The target was a bacterial FeS cluster biogenesis domain-containing protein, possibly a single domain of it.

Target sequence: MIEVTETAAQAVMTSAASNECEGMALRIAARREADSGIQYQMGFDDPREGDAAFESNGVTVVVDPLSRPLLNGLVLDFGELEGVVQFVFINPNDSQG

Starting antibody Fv, numbered sequentially along each chain: VH: QVQLVQSGAEVKKPGSSVKVSCKASGGSFKNLAISWVRQAPGQGLEWMGWIMTIGGTANYAQKFQGRVIITADESSNTAYMELNSLKSEDTAVYYCAKTKFGFDLNTGGLINFYFDIWGQGTMVTVSS VL: DIVLTQTPLSLPVSLGDQASISCRSSQSLLDSNGNTNLHWYLQKPGQSPKLLIYKVSNRASGVPDRFSGSGSGTDFTLKISRVEAEDLGVYFCSQGLDQSSITFGAGTKLELK

Predicted starting complex, target first:
């Protein structure tokens, strides 16, 4: 279960339009780091066999099987973090927040 | 194709404020990012800040932090730039511009900013 | 702040000449996605700036193929193969590496001799 907030969805869709990726899914990948944190990666991609897919506020998110346990309950938000407007990963599985 | 139409020229006294509007027409205001860029007479271009038109989060150039307020109104398809505590040095043409950007694949930080569609400009003159 | 230095500041030409404008960045404009964040704008007399070239070498929609951009590292060039009257104006390079600092070069005025 992955949620994309309305503001994050708008940022995703604006970036997709800017990069000629309209209609593509947003791939979110996660890997556990040695220090118990989670490293994230995201980009535009087509769905692949084995992916989990989630729809939230008009964004289709795709997640590979290895990433799925690490991303359960993730909220992708968009706003100010440490003085910078950016995407924010709010993840109950992440020790760093 | 979206067009950006700005409010008319303004003459202001030092110490006052100005609010310039930028209306999107001929296309959707949804999923737009708008920057404000100014140009003093005979000078180059200076970026002031930007906003997502939905969600309303704005970011500002350090030079203008605390003096500029950038907002957007979805119901009127209009973005606004308000500059406070005007000085004669603020005399310039103020442009709004449709902003393109991407994001960093690893951090989610916003990158690669450029401007594909510009408003016609609004002359703001600050004189006593 | 990333400083963009344009040369020359003024470029007198005759119609039909080849023109070349340089932009040098104080640091690399390569982002983590592999894009180089150098863009060119033309401001014709009495008009708003218009996007000409984005990401070093990509022509914006409607821009004639006599315009080309090139460069790598910190050194970039805009070329006009045959200058036409509608090409006169001020050319600005710009960088947008991240939202904290978006900057422009001082401009190069392309004008008739």
């Amino acid at each position: 279960m992955i949620e994309v907030t309305e503001t994050a969805a708008q940022a995703v869709m604006t970036s997709a339009a800017s990069n000629e990726c309209e209609g593509m899914a947003l791939r979110i990948a996660a890997r556990r780091e040695a220090d118990s944190g989670i490293q994230y990666q995201m980009g535009f991609d087509d769905p692949r066999e084995g992916d989990a897919a989630f729809e939230s506020n008009g964004v289709t998110v795709v997640v590979d099987p290895l990433s799925r346990p690490l991303l359960n309950g993730l909220v992708l938000d968009f706003g100010e973090l440490e003085g910078v407007v950016q995407f924010v990963f709010i993840n109950p599985n992440d020790s760093q927040g | 194709q979206v067009q950006l139409v700005q409010s008319g020229a303004e003459v202001k006294k030092p110490g006052s404020s100005v609010k310039v509007s930028c209306k999107a027409s001929g296309g959707s205001f949804k999923n737009l990012a708008i920057s404000w860029v100014r140009q003093a007479p005979g000078q180059g271009l200076e970026w002031m800040g930007w906003i997502m038109t939905i969600g309303g989060t704005a970011n500002y150039a350090q030079k203008f932090q605390g003096r500029v307020i950038i907002t957007a109104d979805e119901s009127s398809n209009t973005a606004y730039m308000e500059l406070n505590s005007l000085k004669s040095e603020d005399t310039a043409v103020y442009y709004c511009a449709k902003t393109k950007f991407g994001f960093d694949l690893n951090t989610g930080g916003l990158i690669n900013f450029y401007f594909d569609i510009w408003g016609q400009g609004t002359m703001v003159t600050v004189s006593s | 702040d990333i400083v963009l230095t344009q040369t020359p500041l003024s470029l007198p030409v005759s119609l039909g000449d080849q023109a070349s404008i340089s932009c040098r960045s104080s640091q690399s404009l390569l982002d983590s996605n592999g894009n180089t964040n150098l863009h060119w704008y033309l401001q014709k007399p009495g008009q708003s700036p218009k996007l000409l070239i984005y990401k070093v070498s990509n022509r914006a929609s409607g821009v004639p193929d006599r315009f080309s951009g090139s460069g790598s590292g910190t050194d970039f060039t805009l070329k006009i193969s045959r200058v036409e009257a509608e090409d006169l104006g001020v050319y600005f390079c710009s960088q947008g590496l991240d939202q904290s600092s978006i900057t422009f070069g001082a401009g190069t005025k392309l004008e008739l001799k």

All structures here were modeled, so every effect on binding should be read as a prediction rather than a measurement.

## Step 1: heavy F103L and N106L

The CDR-H3 pair heavy F103L and N106L was inferior to the starting design by the score. Heavy F103 had rested against target S15, M42, F44 and F87, while heavy N106 had hydrogen-bonded to target Q41. The variant could not be placed reliably. Leucine offers less surface than the ring and cannot replace the amide's hydrogen bond, so either mutation may have been responsible.

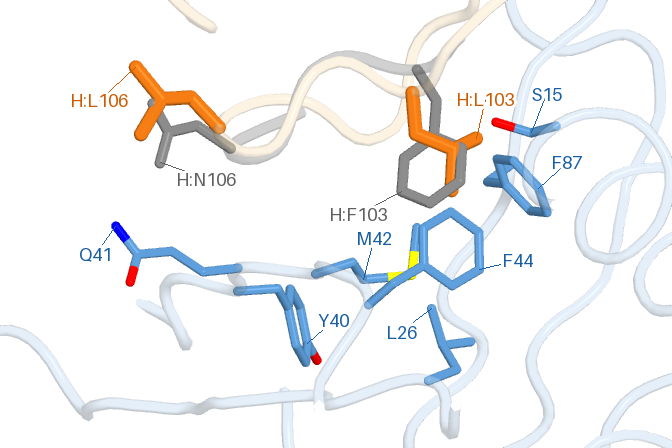
Heavy F103L and N106L near target Q41, M42, F44 and F87, with old side chains in gray, new ones in orange and target residues in blue. Here and below, any dashes link polar atoms that lie close in one sampled model; only those that persist from model to model count as bonds in the text.

## Step 2: heavy K100Q and F101Y

Combining heavy K100Q and F101Y in CDR-H3 gave a design inferior to the incumbent. Both original residues had met a target helix: heavy K100 touched S18, and heavy F101 lay against T14 and S15, its backbone hydrogen-bonding to S18 and N19. No dependable binding mode emerged, leaving the lost charge and the added hydroxyl as possible causes.

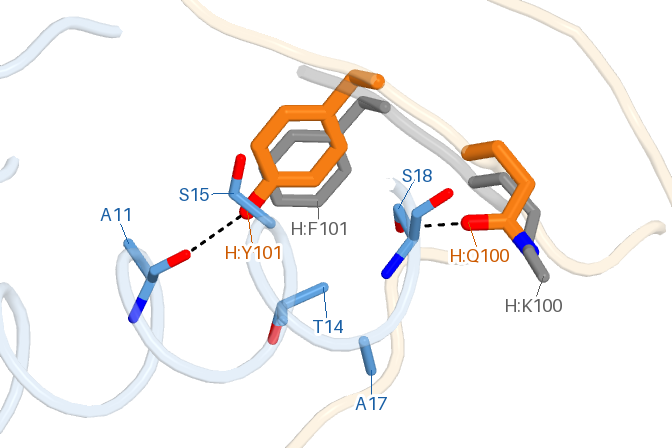
Heavy K100Q and F101Y beside target T14, S15 and S18.

## Step 3: heavy A33T

Heavy A33T, in CDR-H1, also proved inferior by the score. The alanine had only grazed target T14, and the threonine variant's placement was uncertain. A branched side chain may have been too bulky so near the helix.

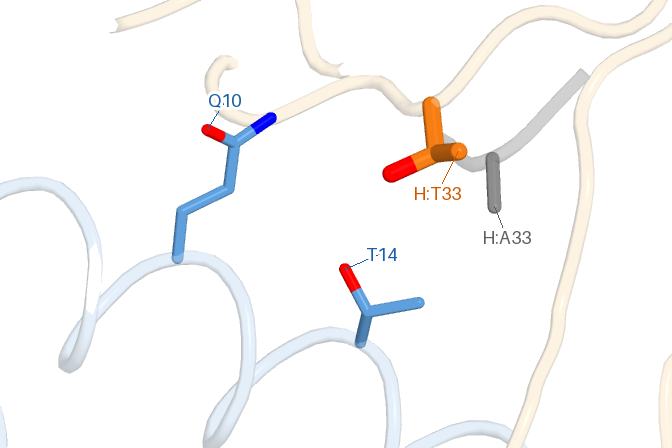
Heavy A33T with target Q10 and T14.

## Step 4: heavy T99Q

With heavy T99Q, near the base of CDR-H3, the design was inferior to the incumbent. The threonine had made only marginal contact with target S18, and the variant yielded no trustworthy complex. The contacts did not explain the decline, although glutamine might have disturbed the loop's shape.

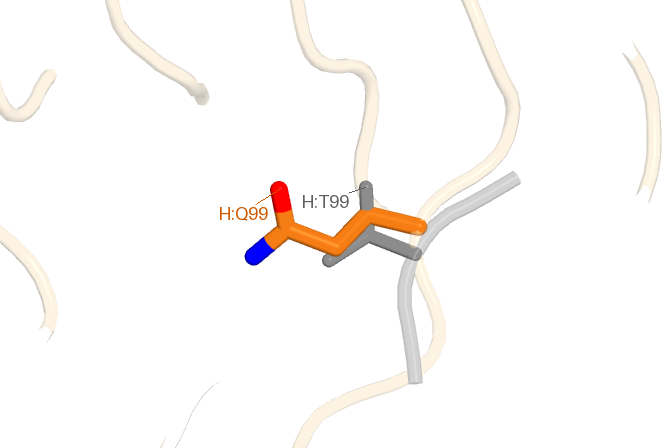
Heavy T99Q, with no target residue near enough to be drawn.

## Step 5: heavy L110Q

The score rated heavy L110Q inferior. This CDR-H3 leucine had nestled against target F78 and F87, and with glutamine the docking became uncertain. A polar amide was probably a poor partner for those aromatic rings.

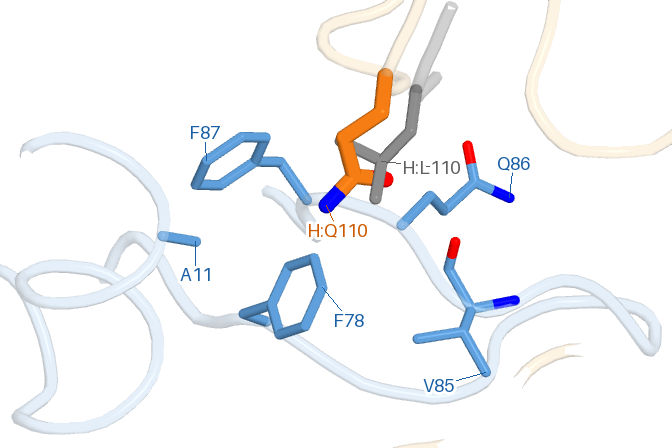
Heavy L110Q beside target F78, V85 and F87.

## Step 6: heavy G102D

Heavy G102D, in CDR-H3, was about level with the incumbent and was not retained. The glycine had brushed target S15 and N19, whereas the aspartate hydrogen-bonded to N19. The cost of stripping water from a carboxylate may have offset the new bond.

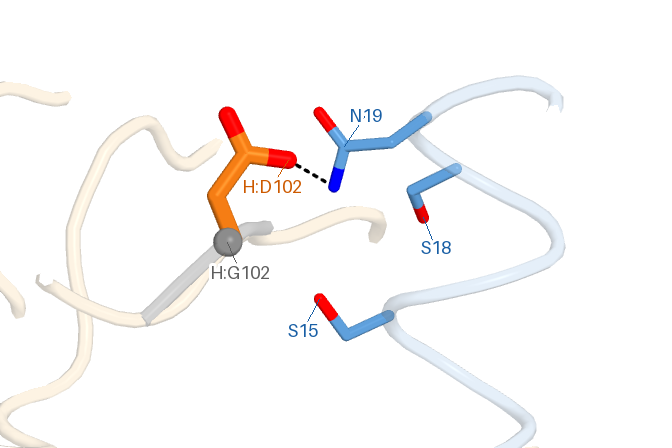
Heavy G102D near target S15, S18 and N19.

## Step 7: heavy F103P

Heavy F103P produced an inferior design by the score. It removed the ring that had bridged target S15 in the helix and M42, F44 and F87 in the strands, and no reliable complex was predicted. Proline probably left that largely hydrophobic site underfilled and may also have bent CDR-H3.

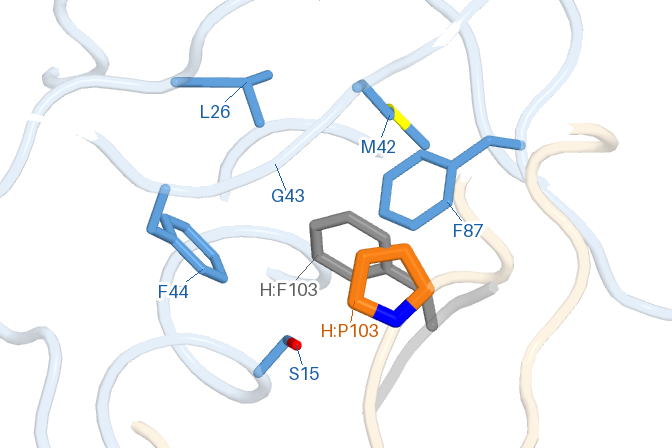
Heavy F103P facing target S15, M42, F44 and F87.

## Step 8: heavy I54S

Heavy I54S, in CDR-H2, was superior by the score and became the incumbent. Like the isoleucine, the serine lay against target Q10, while heavy N59 lost its contact with target V85. No new contact accounted for the gain, though a small polar residue may have suited the neighboring glutamine better.

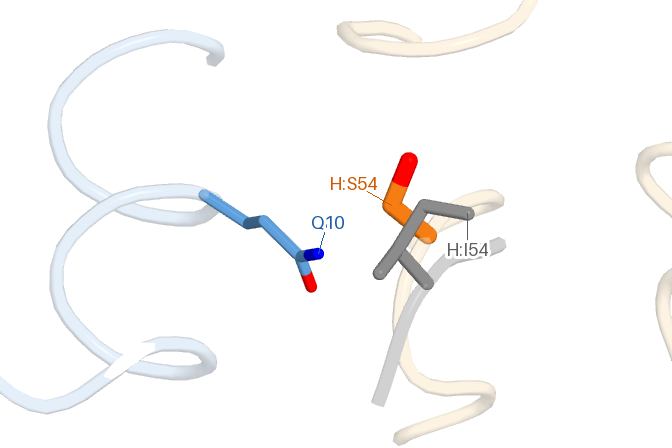
Heavy I54S next to target Q10.

## Step 9: heavy S54D and F101Q

Together, heavy S54D and F101Q were far inferior to the new incumbent. Heavy S54 had touched target Q10, and heavy F101 had covered target T14 and S15, with backbone hydrogen bonds to S15 and N19. The variant had no well-defined position on the target. Losing the ring was a plausible cause, but its effect could not be separated from that of the added charge.

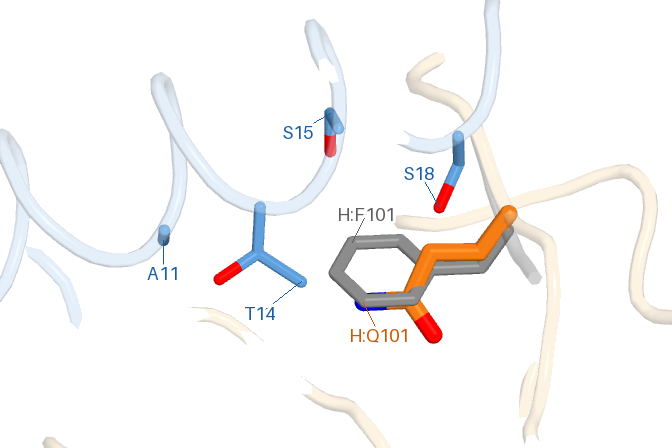
Heavy F101Q with target A11, T14, S15 and S18.

## Step 10: heavy F101N and L110W

The pairing of heavy F101N and L110W was likewise far inferior by the score. It took the ring away from target T14 and S15 and replaced the leucine that had fitted against target F78 and F87. The modeled binding mode was unreliable. Asparagine may have covered too little of the helix, tryptophan may have crowded the strands, or both.

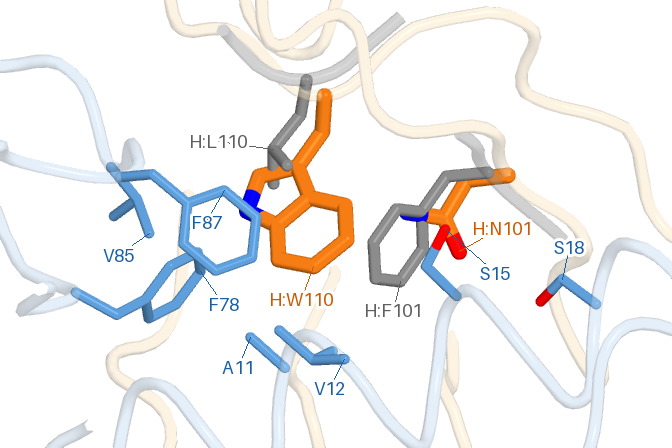
Heavy F101N and L110W, laid onto the earlier design's pose, near target S15, S18, F78 and F87.

## Step 11: heavy L105R

By the score, heavy L105R was superior, and it joined heavy I54S in the incumbent. Old and new residues made the same main-chain hydrogen bond from CDR-H3 to target M42, so the contacts did not explain the improvement. Arginine may have been better suited to solvent or to the target's overall negative charge, but no salt bridge appeared.

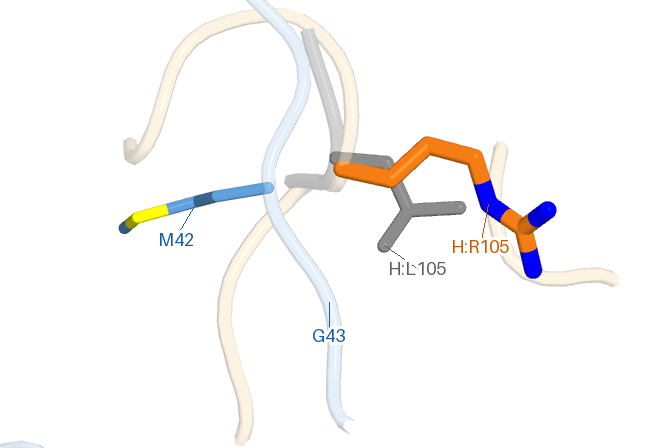
Heavy L105R alongside target M42 and G43.

## Step 12: heavy A58T

Heavy A58T, in CDR-H2, left the score essentially unchanged and was set aside. Alanine and threonine both merely skimmed target V85, consistent with a peripheral position. Nearby, heavy M52 lost contact with target T14 at no evident cost.

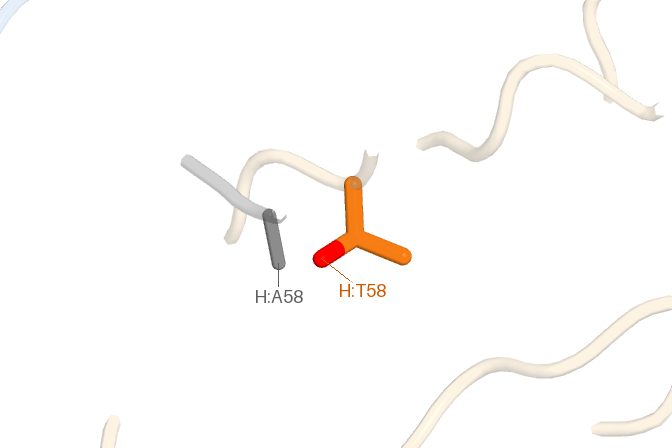
Heavy A58T, with no target residue within drawing range.

## Step 13: heavy K100R and light L29I

A variant carrying heavy K100R and light L29I was comparable to the incumbent, which stayed in place. The arginine kept the lysine's contact with target S18 and added hydrogen bonds to the backbone of A17 and S18, while heavy M52 again parted from target T14. Light position 29, in CDR-L1, made no consistent target contact with either residue. The extra hydrogen bonds thus came with no net predicted benefit.

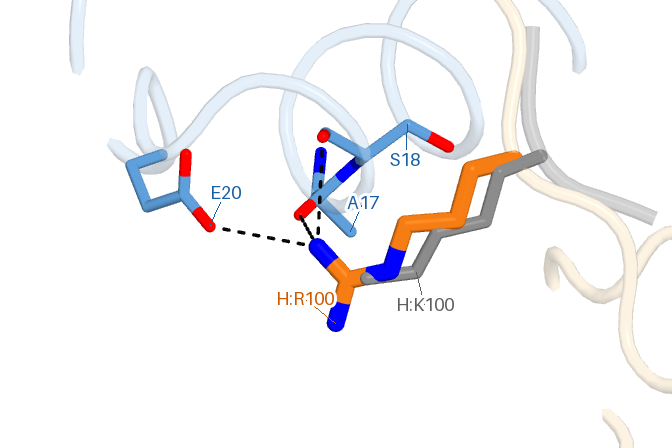
Heavy K100R near target A17, S18 and E20.

## Step 14: heavy N31E and F103W

Heavy N31E with F103W was inferior by the score. In CDR-H1, heavy N31 had lain against target M13 and T14 and made a backbone hydrogen bond to T14, but the glutamate only grazed T14. The tryptophan kept most of the phenylalanine's contacts, lost target G43, reached V12 and L26, and hydrogen-bonded to the M42 backbone. The weakened helix contact may have outweighed these additions, or the larger ring may have strained the fit.

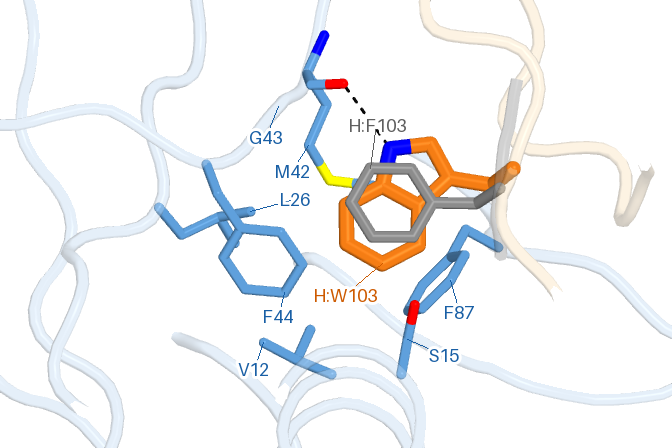
Heavy F103W among target V12, L26, M42, F44 and F87.

## Step 15: heavy M52L and A58T

The CDR-H2 combination of heavy M52L and A58T was superior to the incumbent, and both mutations were kept. Heavy M52 had touched target Q10, A11, T14 and F78, whereas the leucine retained only F78. Heavy T58 remained at the fringe of target V85. Elsewhere, heavy W50 gained contact with V85, and heavy L110 left target F87 to lie against V85 and form a main-chain hydrogen bond with it.

Because heavy A58T alone had been neutral, the gain probably came from M52L or from the two together. The shorter leucine may have let the antibody settle more closely on the V85 strand.

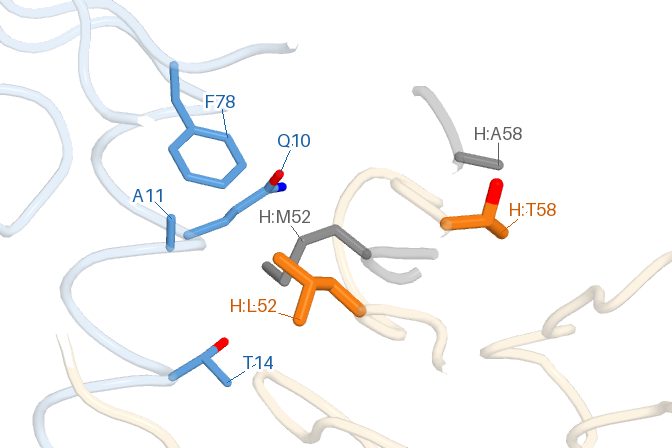
Heavy M52L and A58T with target Q10, A11, T14 and F78.

## The resulting design

The best design carried heavy M52L, I54S, A58T and L105R. It was far superior to the start by the score, and its interface was predicted with confidence.

Final sequence: VH: QVQLVQSGAEVKKPGSSVKVSCKASGGSFKNLAISWVRQAPGQGLEWMGWILTSGGTTNYAQKFQGRVIITADESSNTAYMELNSLKSEDTAVYYCAKTKFGFDRNTGGLINFYFDIWGQGTMVTVSS VL: DIVLTQTPLSLPVSLGDQASISCRSSQSLLDSNGNTNLHWYLQKPGQSPKLLIYKVSNRASGVPDRFSGSGSGTDFTLKISRVEAEDLGVYFCSQGLDQSSITFGAGTKLELK

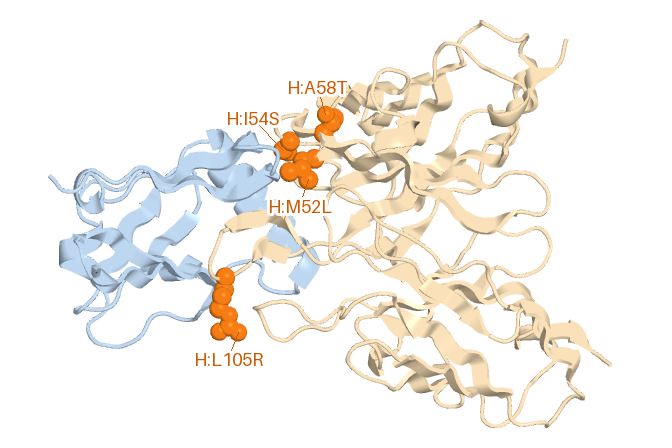
The whole final complex, with the target in pale blue, the binder in pale orange and the side chains that differ from the start as orange spheres.

## What the predictions favor

The predictions favored a hydrophobic CDR-H3 core spanning the target's helix and strands: phenylalanine at heavy 101 against T14 and S15, phenylalanine at heavy 103 against M42, F44 and F87, and leucine at heavy 110 against F78 and V85. Hydrogen bonds framed this core, linking heavy N31, R105, N106 and G108 to target T14, M42, Q41 and F87, respectively, and both heavy L110 and light Q99 to target V85.

Around it, the models preferred small, polar serine at heavy 54, arginine at heavy 105 and, alongside heavy T58, leucine at heavy 52. They argued against proline at heavy 103, glutamine at heavy 110 and the larger residues tried at heavy 33 and 99. Every variant replacing heavy F101 was inferior, although each carried a second mutation. Added hydrogen bonds at heavy 100 or 102 brought no predicted advantage.